The surface we will be looking at is a stretch of beta strands, with a few adjoining loop residues, on a DUF4625 domain-containing protein from Pedobacter. It mixes exposed hydrophobic side chains with acids, lysines and asparagines, and a helical minibinder of 69 residues was modelled across it. Every structure and binding effect described here was computed, and none should be taken as an experimental result.

Here is the target sequence, which may be just one domain of the protein: MFKKNILAALVILSLASCNPIGEKVAEIPLSAGEIGSTNPIDLKKGDVITIWSKIAERSDKEGGAAFKIKYNVESNGQNIVFDTLRVNEGNHKINAEKTTESYTQSSSAGDSTKYYTLKQFEIENKKITIPHDGKYNFDFKLVNGDYGLFNNDMLIILRKTK

And here is the starting binder: SREQLFRIEIYLRLLEDDGRDPEFIEKLRAALSSGDREALRRLVAEAANNPERASRYREVVEAIEAYLQ

Folding the sequences together gives this model.
């Protein structure tokens, strides 16, 4: 019994360690100019939902540091939040990587090698405490929908931490 | 229903701030506020059949179609 209880405590601590940022409840790809929405999500009063941006940005100049997302949180036709977040601001930045990539660009003057930086990271932009039991919709849209010279990948991830 | 109209308005608020296509958004709002169902059907068809609008307005089109049903 005591060894079983100790082992259970260690397992609980390991599970908390393995997923300290919460469990994914939705992933929403964002394309420039389009709205990204969730299906209704069943939530309870006191649940904590975090909004994360996962970004893969390619740039040879100023990147997507100025990217903003308007978002809406709604339950039963009642708006809970309608606000803006900046994709590069928040807490708990994870999986940050920076690499240099290259390509050949042809012109009338001949071929040249061009370089760009690929930046990837995930960051918690917002935290929302759920005010009532119900079905919730989350909606997102990029403000200033041109977010880079190269194809940028942006994914919104909703996580439940409680 | 009022919940459907509220959702459509949320989508329009999300779309309007990037400065794209403001005249079309205004037409949608005017048709919604006046309850002009034929104008809404025409505008929805216009958005769905225009390659430049179809993906941008997908959620709005679906929401208005559900509202008109």
């Amino acid at each position: 019994m005591f060894k079983k209880n100790i082992l259970a405590a260690l397992v609980i601590l390991s599970l908390a360690s393995c997923n300290p940022i919460g469990e994914k409840v939705a992933e929403i790809p964002l394309s420039a100019g389009e709205i990204g929405s969730t299906n209704p999500i069943d939530l309870k009063k006191g649940d904590v939902i975090t909004i994360w941006s996962k970004i893969a940005e390619r740039s040879d100049k100023e990147g997507g540091a100025a990217f903003k997302i308007k978002y809406n949180v709604e339950s039963n036709g009642q708006n809970i939040v309608f606000d803006t977040l900046r994709v590069n601001e928040g807490n708990h930045k994870i999986n940050a990587e920076k690499t240099t990539e290259s390509y050949t660009q042809s012109s009338s003057a001949g071929d040249s090698t061009k370089y760009y930086t690929l930046k990837q990271f995930e960051i918690e932009n917002k935290k929302i405490t759920i005010p009532h039991d119900g079905k919730y919709n989350f909606d997102f849209k990029l403000v200033n929908g041109d977010y880079g010279l190269f194809n940028n990948d942006m994914l919104i991830i909703l996580r439940k931490t409680k | 229903s009022r919940e459907q109209l509220f959702r459509i308005e949320i989508y329009l608020r999300l779309l309007e701030d990037d400065g794209r296509d403001p005249e079309f958004i205004e037409k949608l709002r005017a048709a919604l506020s006046s309850g002009d169902r034929e104008a809404l059907r025409r505008l929805v068809a216009e958005a769905a059949n225009n390659p430049e609008r179809a993906s941008r307005y997908r959620e709005v089109v679906e929401a208005i179609e559900a509202y008109l049903q």

The binder's first helix supplied most of the contacts, running from the target's E74 and G77 toward its K70 and K141, while the fourth helix lay beside the target's E34 and I35. A script chose the replacements, which were always at binder positions. Each variant was built on the best design so far, which I will call the baseline, and compared with it.

The first variant, I10T, was a better predicted binder than the starting design. In the first helix, I10 had rested against the target's N72. Threonine kept that contact and added a hydrogen bond to the target's E74. The binder's R7 also settled against E74, and its E3 no longer sat close to that like charge. Threonine is branched like isoleucine but carries a hydroxyl, which plausibly suited such polar neighbours. I10T entered the baseline.

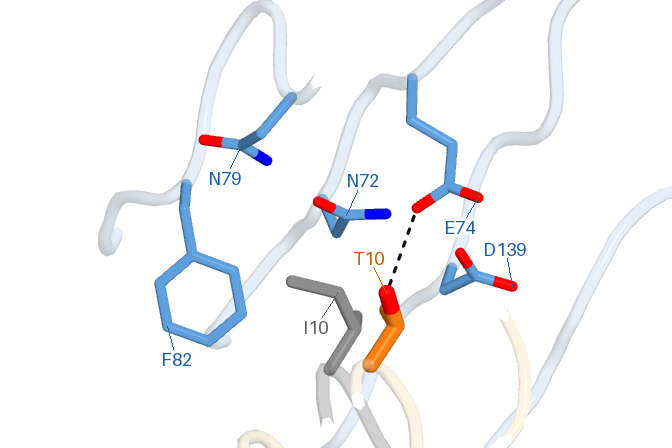
I10T is shown with the old side chain in gray, the new one in orange and the target's N72, E74, N79, F82 and D139 in blue. Dashes in these pictures mark polar contacts in a single prediction; the text follows the consensus of the predictions, so the two can differ.

With R58M, in the fourth helix, the predicted effect was negative. The arginine had formed a salt bridge with E34, on a target loop, whereas methionine found no lasting partner. An uncharged side chain cannot replace an ion pair, which is the likely explanation, and R58 stayed.

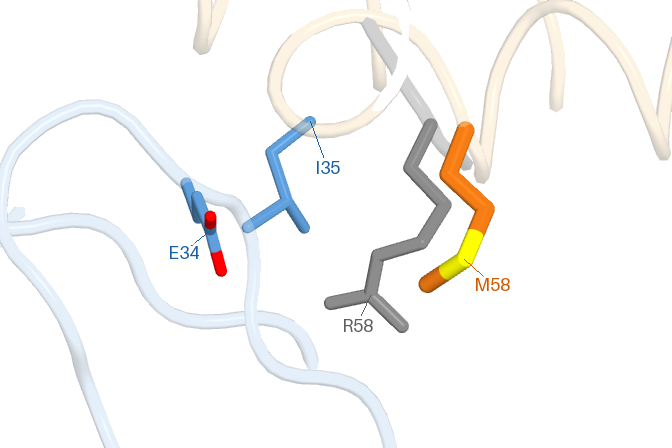
R58M is shown beside the target's E34 and I35.

D18N was inferior by the score. This replacement in the first helix keeps nearly the same shape while removing the charge. D18 had made a salt bridge with the target's K141, and asparagine held no steady contact at all. The binder's R13 and E16 gained hydrogen bonds to the target's K70 involving backbone atoms, but these apparently did not make up for the missing ion pair. The aspartate was retained.

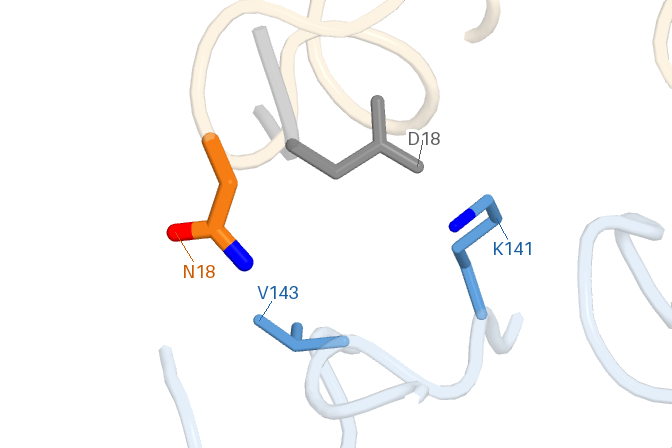
D18N is shown with the target's K141 and V143.

Next came F6P/Y11K, which scored about level with the baseline. F6 had spread over the target's E74, G77, Q78 and N79, and proline reached only G77. At position 11, lysine kept the tyrosine's contact with the target's I35 and added a hydrogen bond to S37 and a salt bridge with D139. The binder's L14 also came against D139, while its R7 lost some contact with E74. Gains at one position may have offset losses at the other, particularly as proline tends to disturb a helix, but the two were not tested separately. Neither was kept.

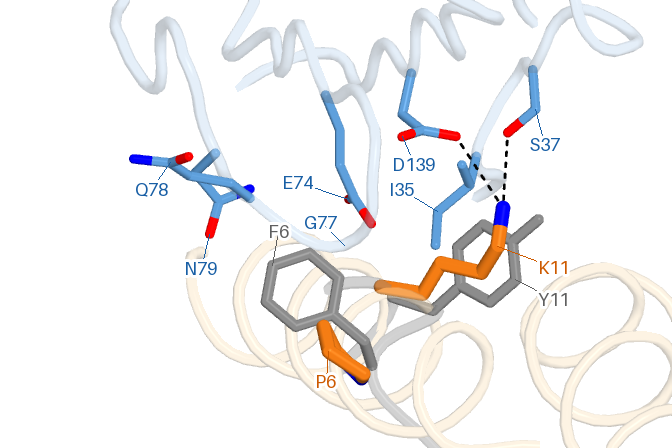
F6P/Y11K is shown with the target's I35, S37, E74, G77, Q78, N79 and D139.

R13K gave a poorer predicted binder. Both arginine and lysine lay against the target's F82, and both are positively charged, so little changed at this spot on the first helix. Farther away, the binder's L15 lost touch with the target's I35, its E59 came near the like charge of E34, and its R56 shifted from K141 toward G33. Those rearrangements may have mattered, but the contacts at position 13 itself do not explain the result. The baseline was unchanged.

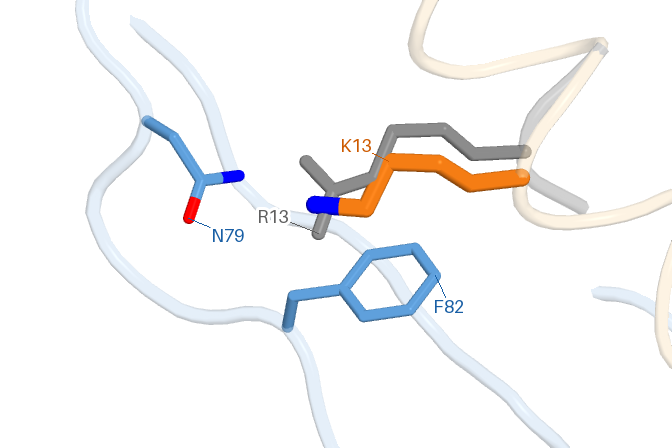
R13K is shown next to the target's N79 and F82.

For L14R/E59M, the predicted effect was strongly negative. The binder could no longer be placed reliably on the target, so there were no new contacts to interpret. In the baseline, L14 sat in the middle of the interface among the target's I35, K70, F82 and K141, and E59 touched I35 from the fourth helix. One might suspect the arginine, a long cation introduced between lysines and hydrophobic side chains, but this pair alone could not assign the blame. Both replacements were dropped.

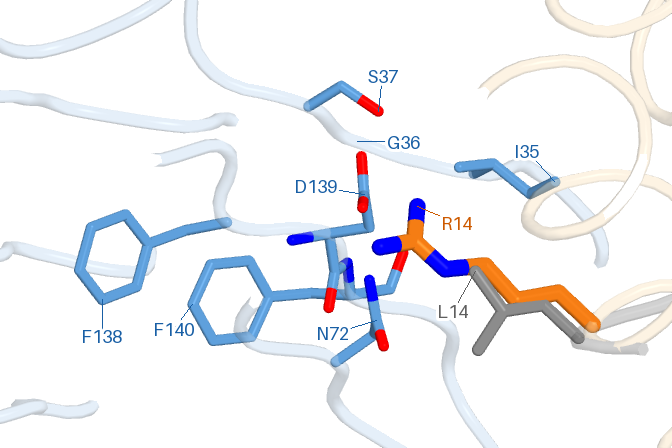
L14R is shown with the variant laid onto the earlier design's pose, near target residues including I35, S37, N72 and D139.

E59L, on its own, was superior by the score. Leucine lay against the target's I35 just as glutamate had, and no other contact changed. The difference was presumably one of chemistry: a hydrocarbon side chain can cover an isoleucine without the cost of drawing a carboxylate out of water, and it also removes a negative charge from the vicinity of the target's E34. The baseline now carried I10T/E59L.

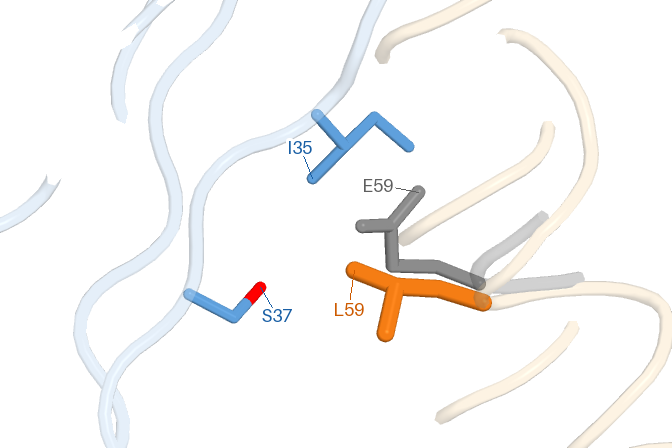
E59L is shown with the target's I35 and S37.

L14Q was a much poorer predicted binder. The leucine's contacts with the target's I35, K70, F82 and K141 gave way to a model with no dependable binding position. Here the replacement was isolated, and glutamine is neutral, so even an uncharged polar group was enough to upset the prediction. I would infer that this site needs a nonpolar partner for the isoleucine, the phenylalanine and the hydrocarbon stems of the lysines. L14 remained.

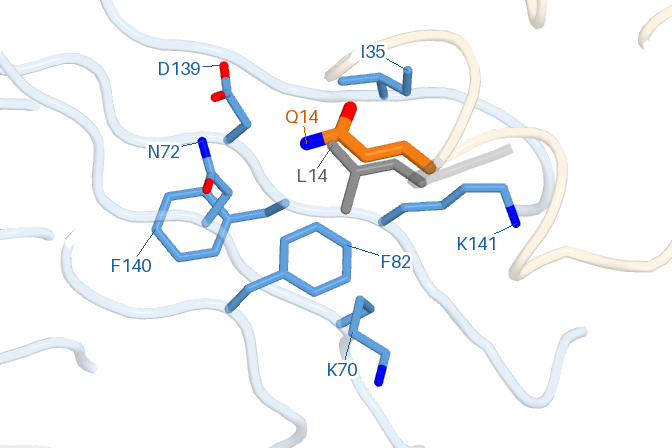
L14Q is shown with the variant laid onto the earlier design's pose, among target residues including I35, K70, F82 and K141.

R7L had a negative predicted effect. In this baseline, R7 reached from the first helix to form salt bridges with the target's E74 and D139, and it also rested on N137. Leucine only grazed E74, and the hydrogen bond from the binder's T10 to E74 disappeared too. This acidic patch seemed to call for arginine's length and positive charge, so R7 was kept.

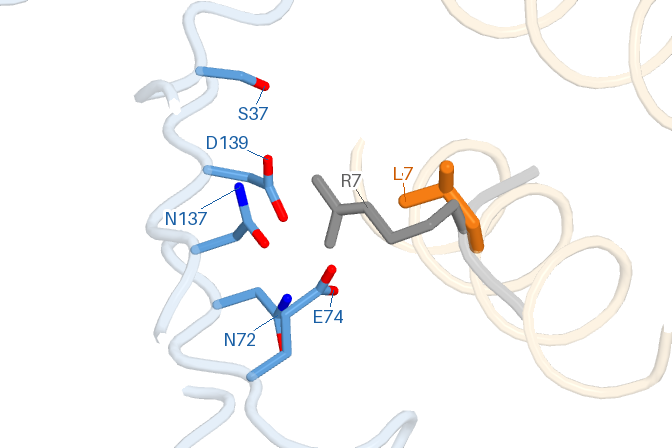
R7L is shown with the target's S37, N72, E74, N137 and D139.

The pair F6L/R13W was inferior to the baseline by the score. Leucine covered the same target residues as F6, namely E74, G77 and Q78, and reached N79 as well. Tryptophan kept the arginine's contact with F82 and gave up its hydrogen bond to N79, gaining contact with K70 that included a backbone hydrogen bond. Meanwhile the binder's T10 lost its bond to E74, and L14 lost contact with F82. The bulky ring may have disturbed its neighbour's fit, though either replacement could have been responsible. Neither went forward.

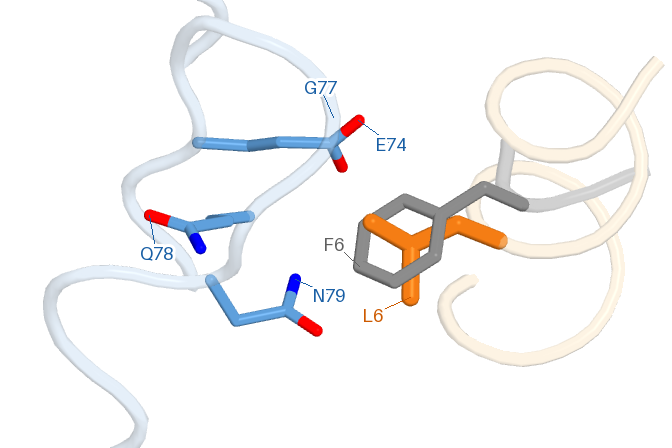
F6L is shown against the target's E74, G77, Q78 and N79.

R13V/D17E made a poorer predicted binder. Valine still touched the target's F82 but could not hydrogen bond to N79. D17 had formed a salt bridge with the target's K70, while the longer glutamate lay along K70 and V143 without that ion pair. The binder's L15 also came away from K141, and its R56 met G33. Keeping a charge did not guarantee keeping its salt bridge, although how much that loss contributed is uncertain. The baseline stood.

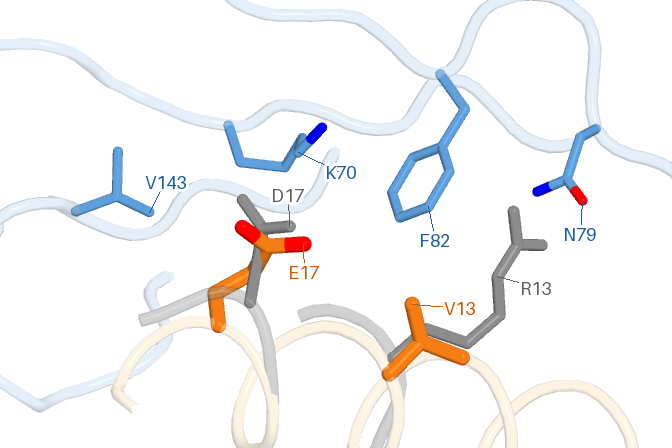
R13V/D17E is shown with the target's K70, N79, F82 and V143.

With S55N, the predicted effect was essentially neutral. In the fourth helix, serine had both touched the target's E34 and hydrogen bonded to it, and asparagine kept only the touch. That bond was probably worth little, as is often the case where water can substitute. The serine was left in place.

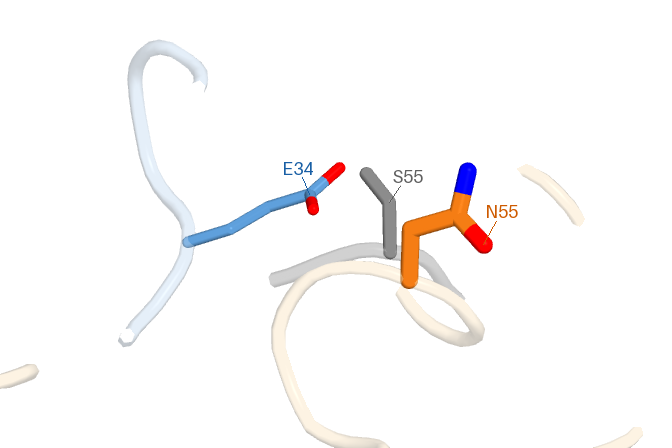
S55N is shown beside the target's E34.

F6N/Y11F was a better predicted binder than the baseline. Where F6 had simply lain over the target's E74, G77 and Q78, asparagine hydrogen bonded to E74, N79 and the backbone of G77, while staying in contact with that glycine. Phenylalanine at position 11, lacking the tyrosine's hydroxyl, kept I35 and added contact with D139. The binder's E3 came to rest on the target's N76 and G77, and T10 switched its hydrogen bond from E74 to N79. A small amide looks well matched to this polar turn, but the credit belongs to the pair. Both joined the baseline, making it F6N/I10T/Y11F/E59L.

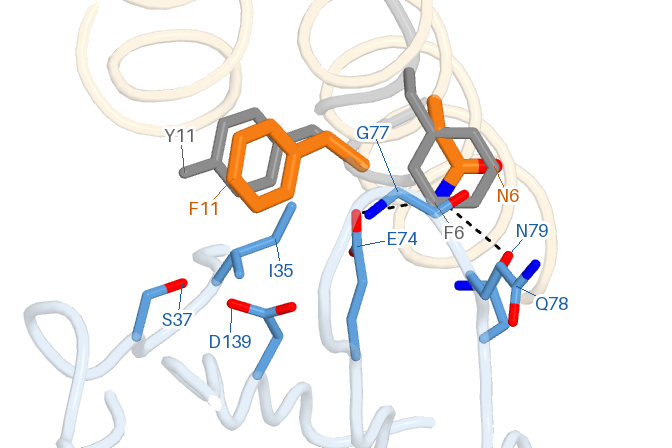
F6N/Y11F is shown with the target's I35, S37, E74, G77, Q78, N79 and D139.

R7Y/R56H was far inferior by the score. Tyrosine touched the target's E74, N137 and D139 and hydrogen bonded to D139, but the arginine's salt bridges were gone. The neighbouring binder residue N6 also lost its bonds to E74 and N79 and its close fit against G77. In the fourth helix, histidine removed the positive charge that R56 had held near the target's K141, and it hydrogen bonded to the backbone of G33. Given R7L, the loss of R7 seems a likely contributor, though the histidine's share is unknown. Neither was adopted.

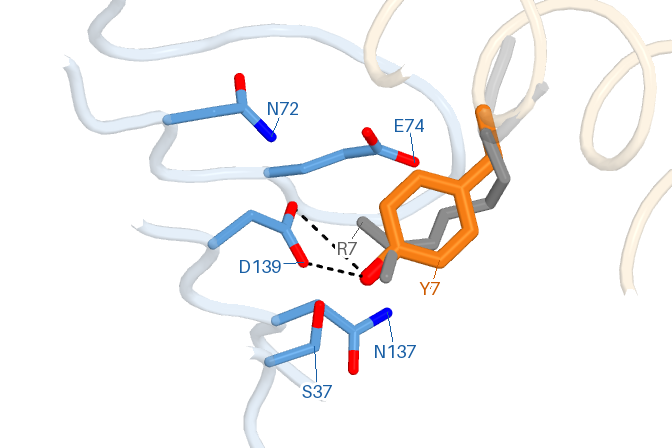
R7Y is shown with the target's S37, N72, E74, N137 and D139.

For N6D/L14E, the predicted effect was large and negative. No trustworthy arrangement of the complex emerged. Aspartate replaced an amide that had bonded to the target's E74, N79 and G77, which would put one acid next to another. Glutamate replaced the leucine nestled among I35, K70, F82 and K141. The nearby lysines might seem to invite an acid, but the result agreed with the earlier polar replacements of L14. The two effects could not be separated, and both replacements were discarded.

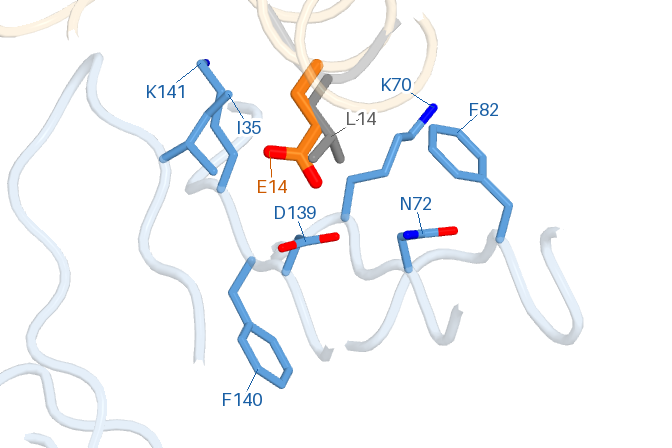
L14E is shown with the variant laid onto the earlier design's pose, among target residues including I35, K70, F82 and K141.

F11G/D17H was a poorer predicted binder. F11 had covered the target's I35 and D139, whereas glycine, which has no side chain and favors helices less, hardly reached I35. Histidine at position 17 stayed against the target's K70 but lost the salt bridge. The binder's N6 also lost its bond to the backbone of G77, and R56 touched G33. Either replacement could reasonably have contributed, and the baseline kept F11 and D17.

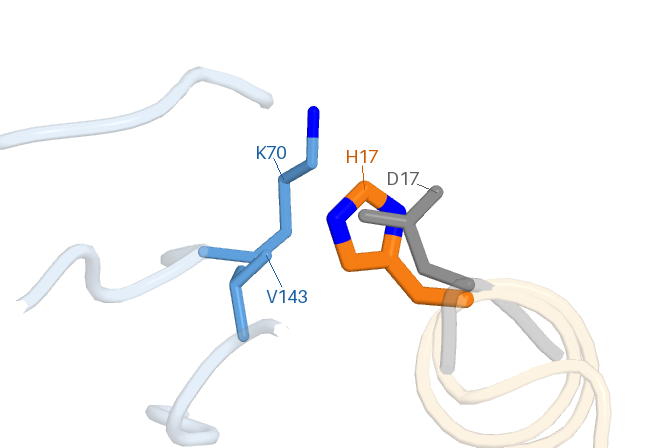
D17H is shown with the target's K70 and V143.

F11I proved far inferior by the score. Isoleucine still met the target's I35 but no longer reached D139. Along the helix, the binder's N6 lost its bond to E74 and its fit against G77, and R7 left N137. Hydrophobicity alone was therefore not enough. Tyrosine, phenylalanine and, in a paired variant, lysine had all been accommodated here, so reach and shape may matter more. That does not explain why the drop was larger than in the variant containing glycine. F11 stayed.

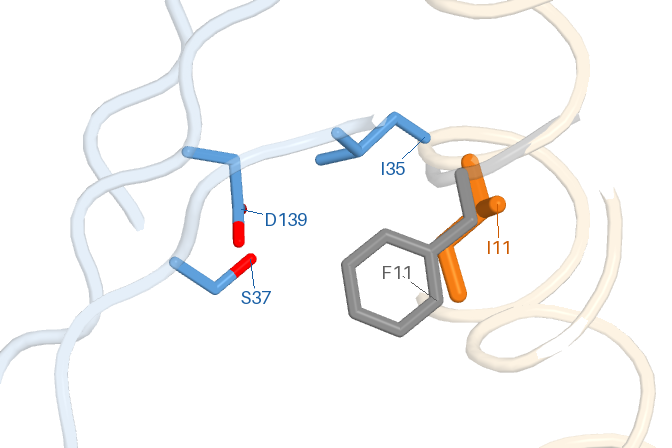
F11I is shown with the target's I35, S37 and D139.

E3S/L14Q had a strongly negative predicted effect. Serine made only marginal contact with the target's N76 and G77, where E3 had rested. This time glutamine could be modelled in the leucine's place among I35, K70, F82 and K141, and it even added a hydrogen bond to N72 and a backbone one with K70. The binder's T10 and R13 gained bonds to E74 and K70 respectively, but N6 lost its bonds to E74 and N79, and T10 left N72. Since L14Q alone had also fared very badly, the buried amide is the likelier cause, despite its extra hydrogen bonds. The pair was set aside.

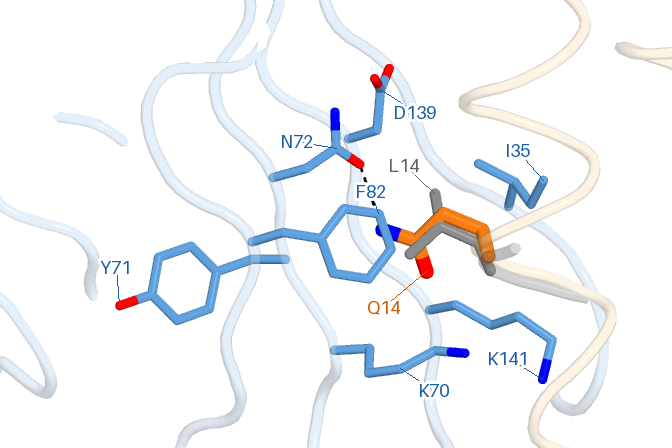
L14Q is shown among the target's I35, K70, Y71, N72, F82, D139 and K141.

R13S was about as good a predicted binder as the baseline. Serine touched the target's F82 as arginine had, with no other change in contacts. So in this baseline, position 13 needed neither length nor charge, which cautions against blaming the earlier setbacks there simply on the loss of arginine. With no gain, R13 was retained.

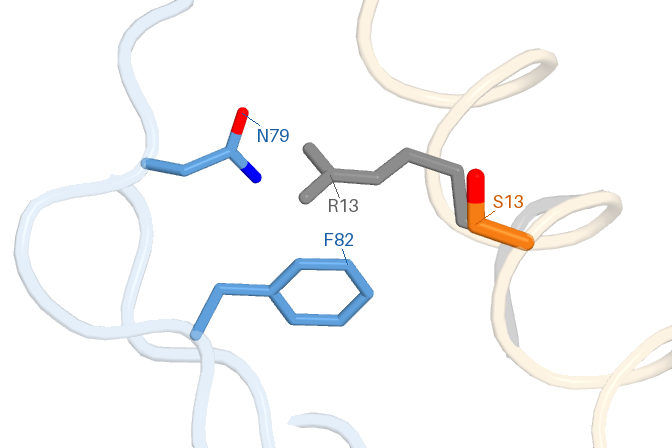
R13S is shown next to the target's N79 and F82.

The best design overall was thus F6N/I10T/Y11F/E59L, a far better predicted binder than the start, with a confidently modelled interface.

Its sequence was: SREQLNRIETFLRLLEDDGRDPEFIEKLRAALSSGDREALRRLVAEAANNPERASRYRLVVEAIEAYLQ

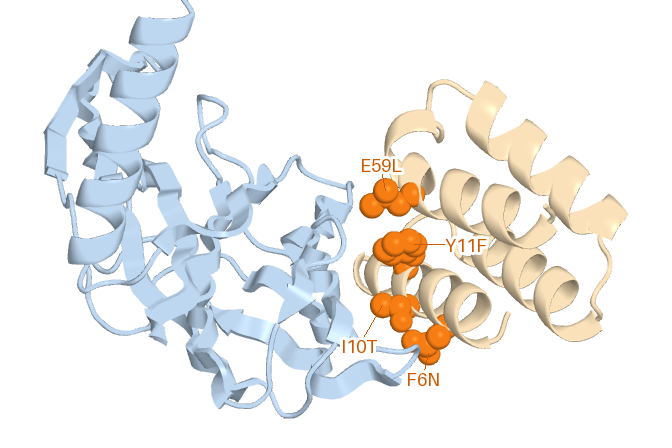
The whole final complex is shown with the target in pale blue, the binder in pale orange and the side chains that differ from the start as orange spheres.

So what does this target want from a binder? The predictions favor a hydrophobic centre, with leucine at binder position 14 among the target's I35, K70, F82 and K141, supported by L15 and by a leucine at 59 against I35. At position 11 they favor a side chain that spans from I35 to D139, as phenylalanine did. Around that centre they favor complementary charges: R7 for the target's E74 and D139, D18 for K141 and, less directly tested, D17 for K70. R58 was also worth keeping when tested, although its bridge to E34 was not among the final contacts. Toward the target's N72, E74, G77 and N79, they favor small hydrogen-bonding side chains, with threonine at 10 and asparagine at 6, the latter supported only together with F11.

Positions 13 and 55 each tolerated a different small polar residue, though lysine at 13 was unfavorable. Above all, the predictions argue against polar or charged residues at 14, isoleucine at 11, and neutralizing the charges at 7 and 18.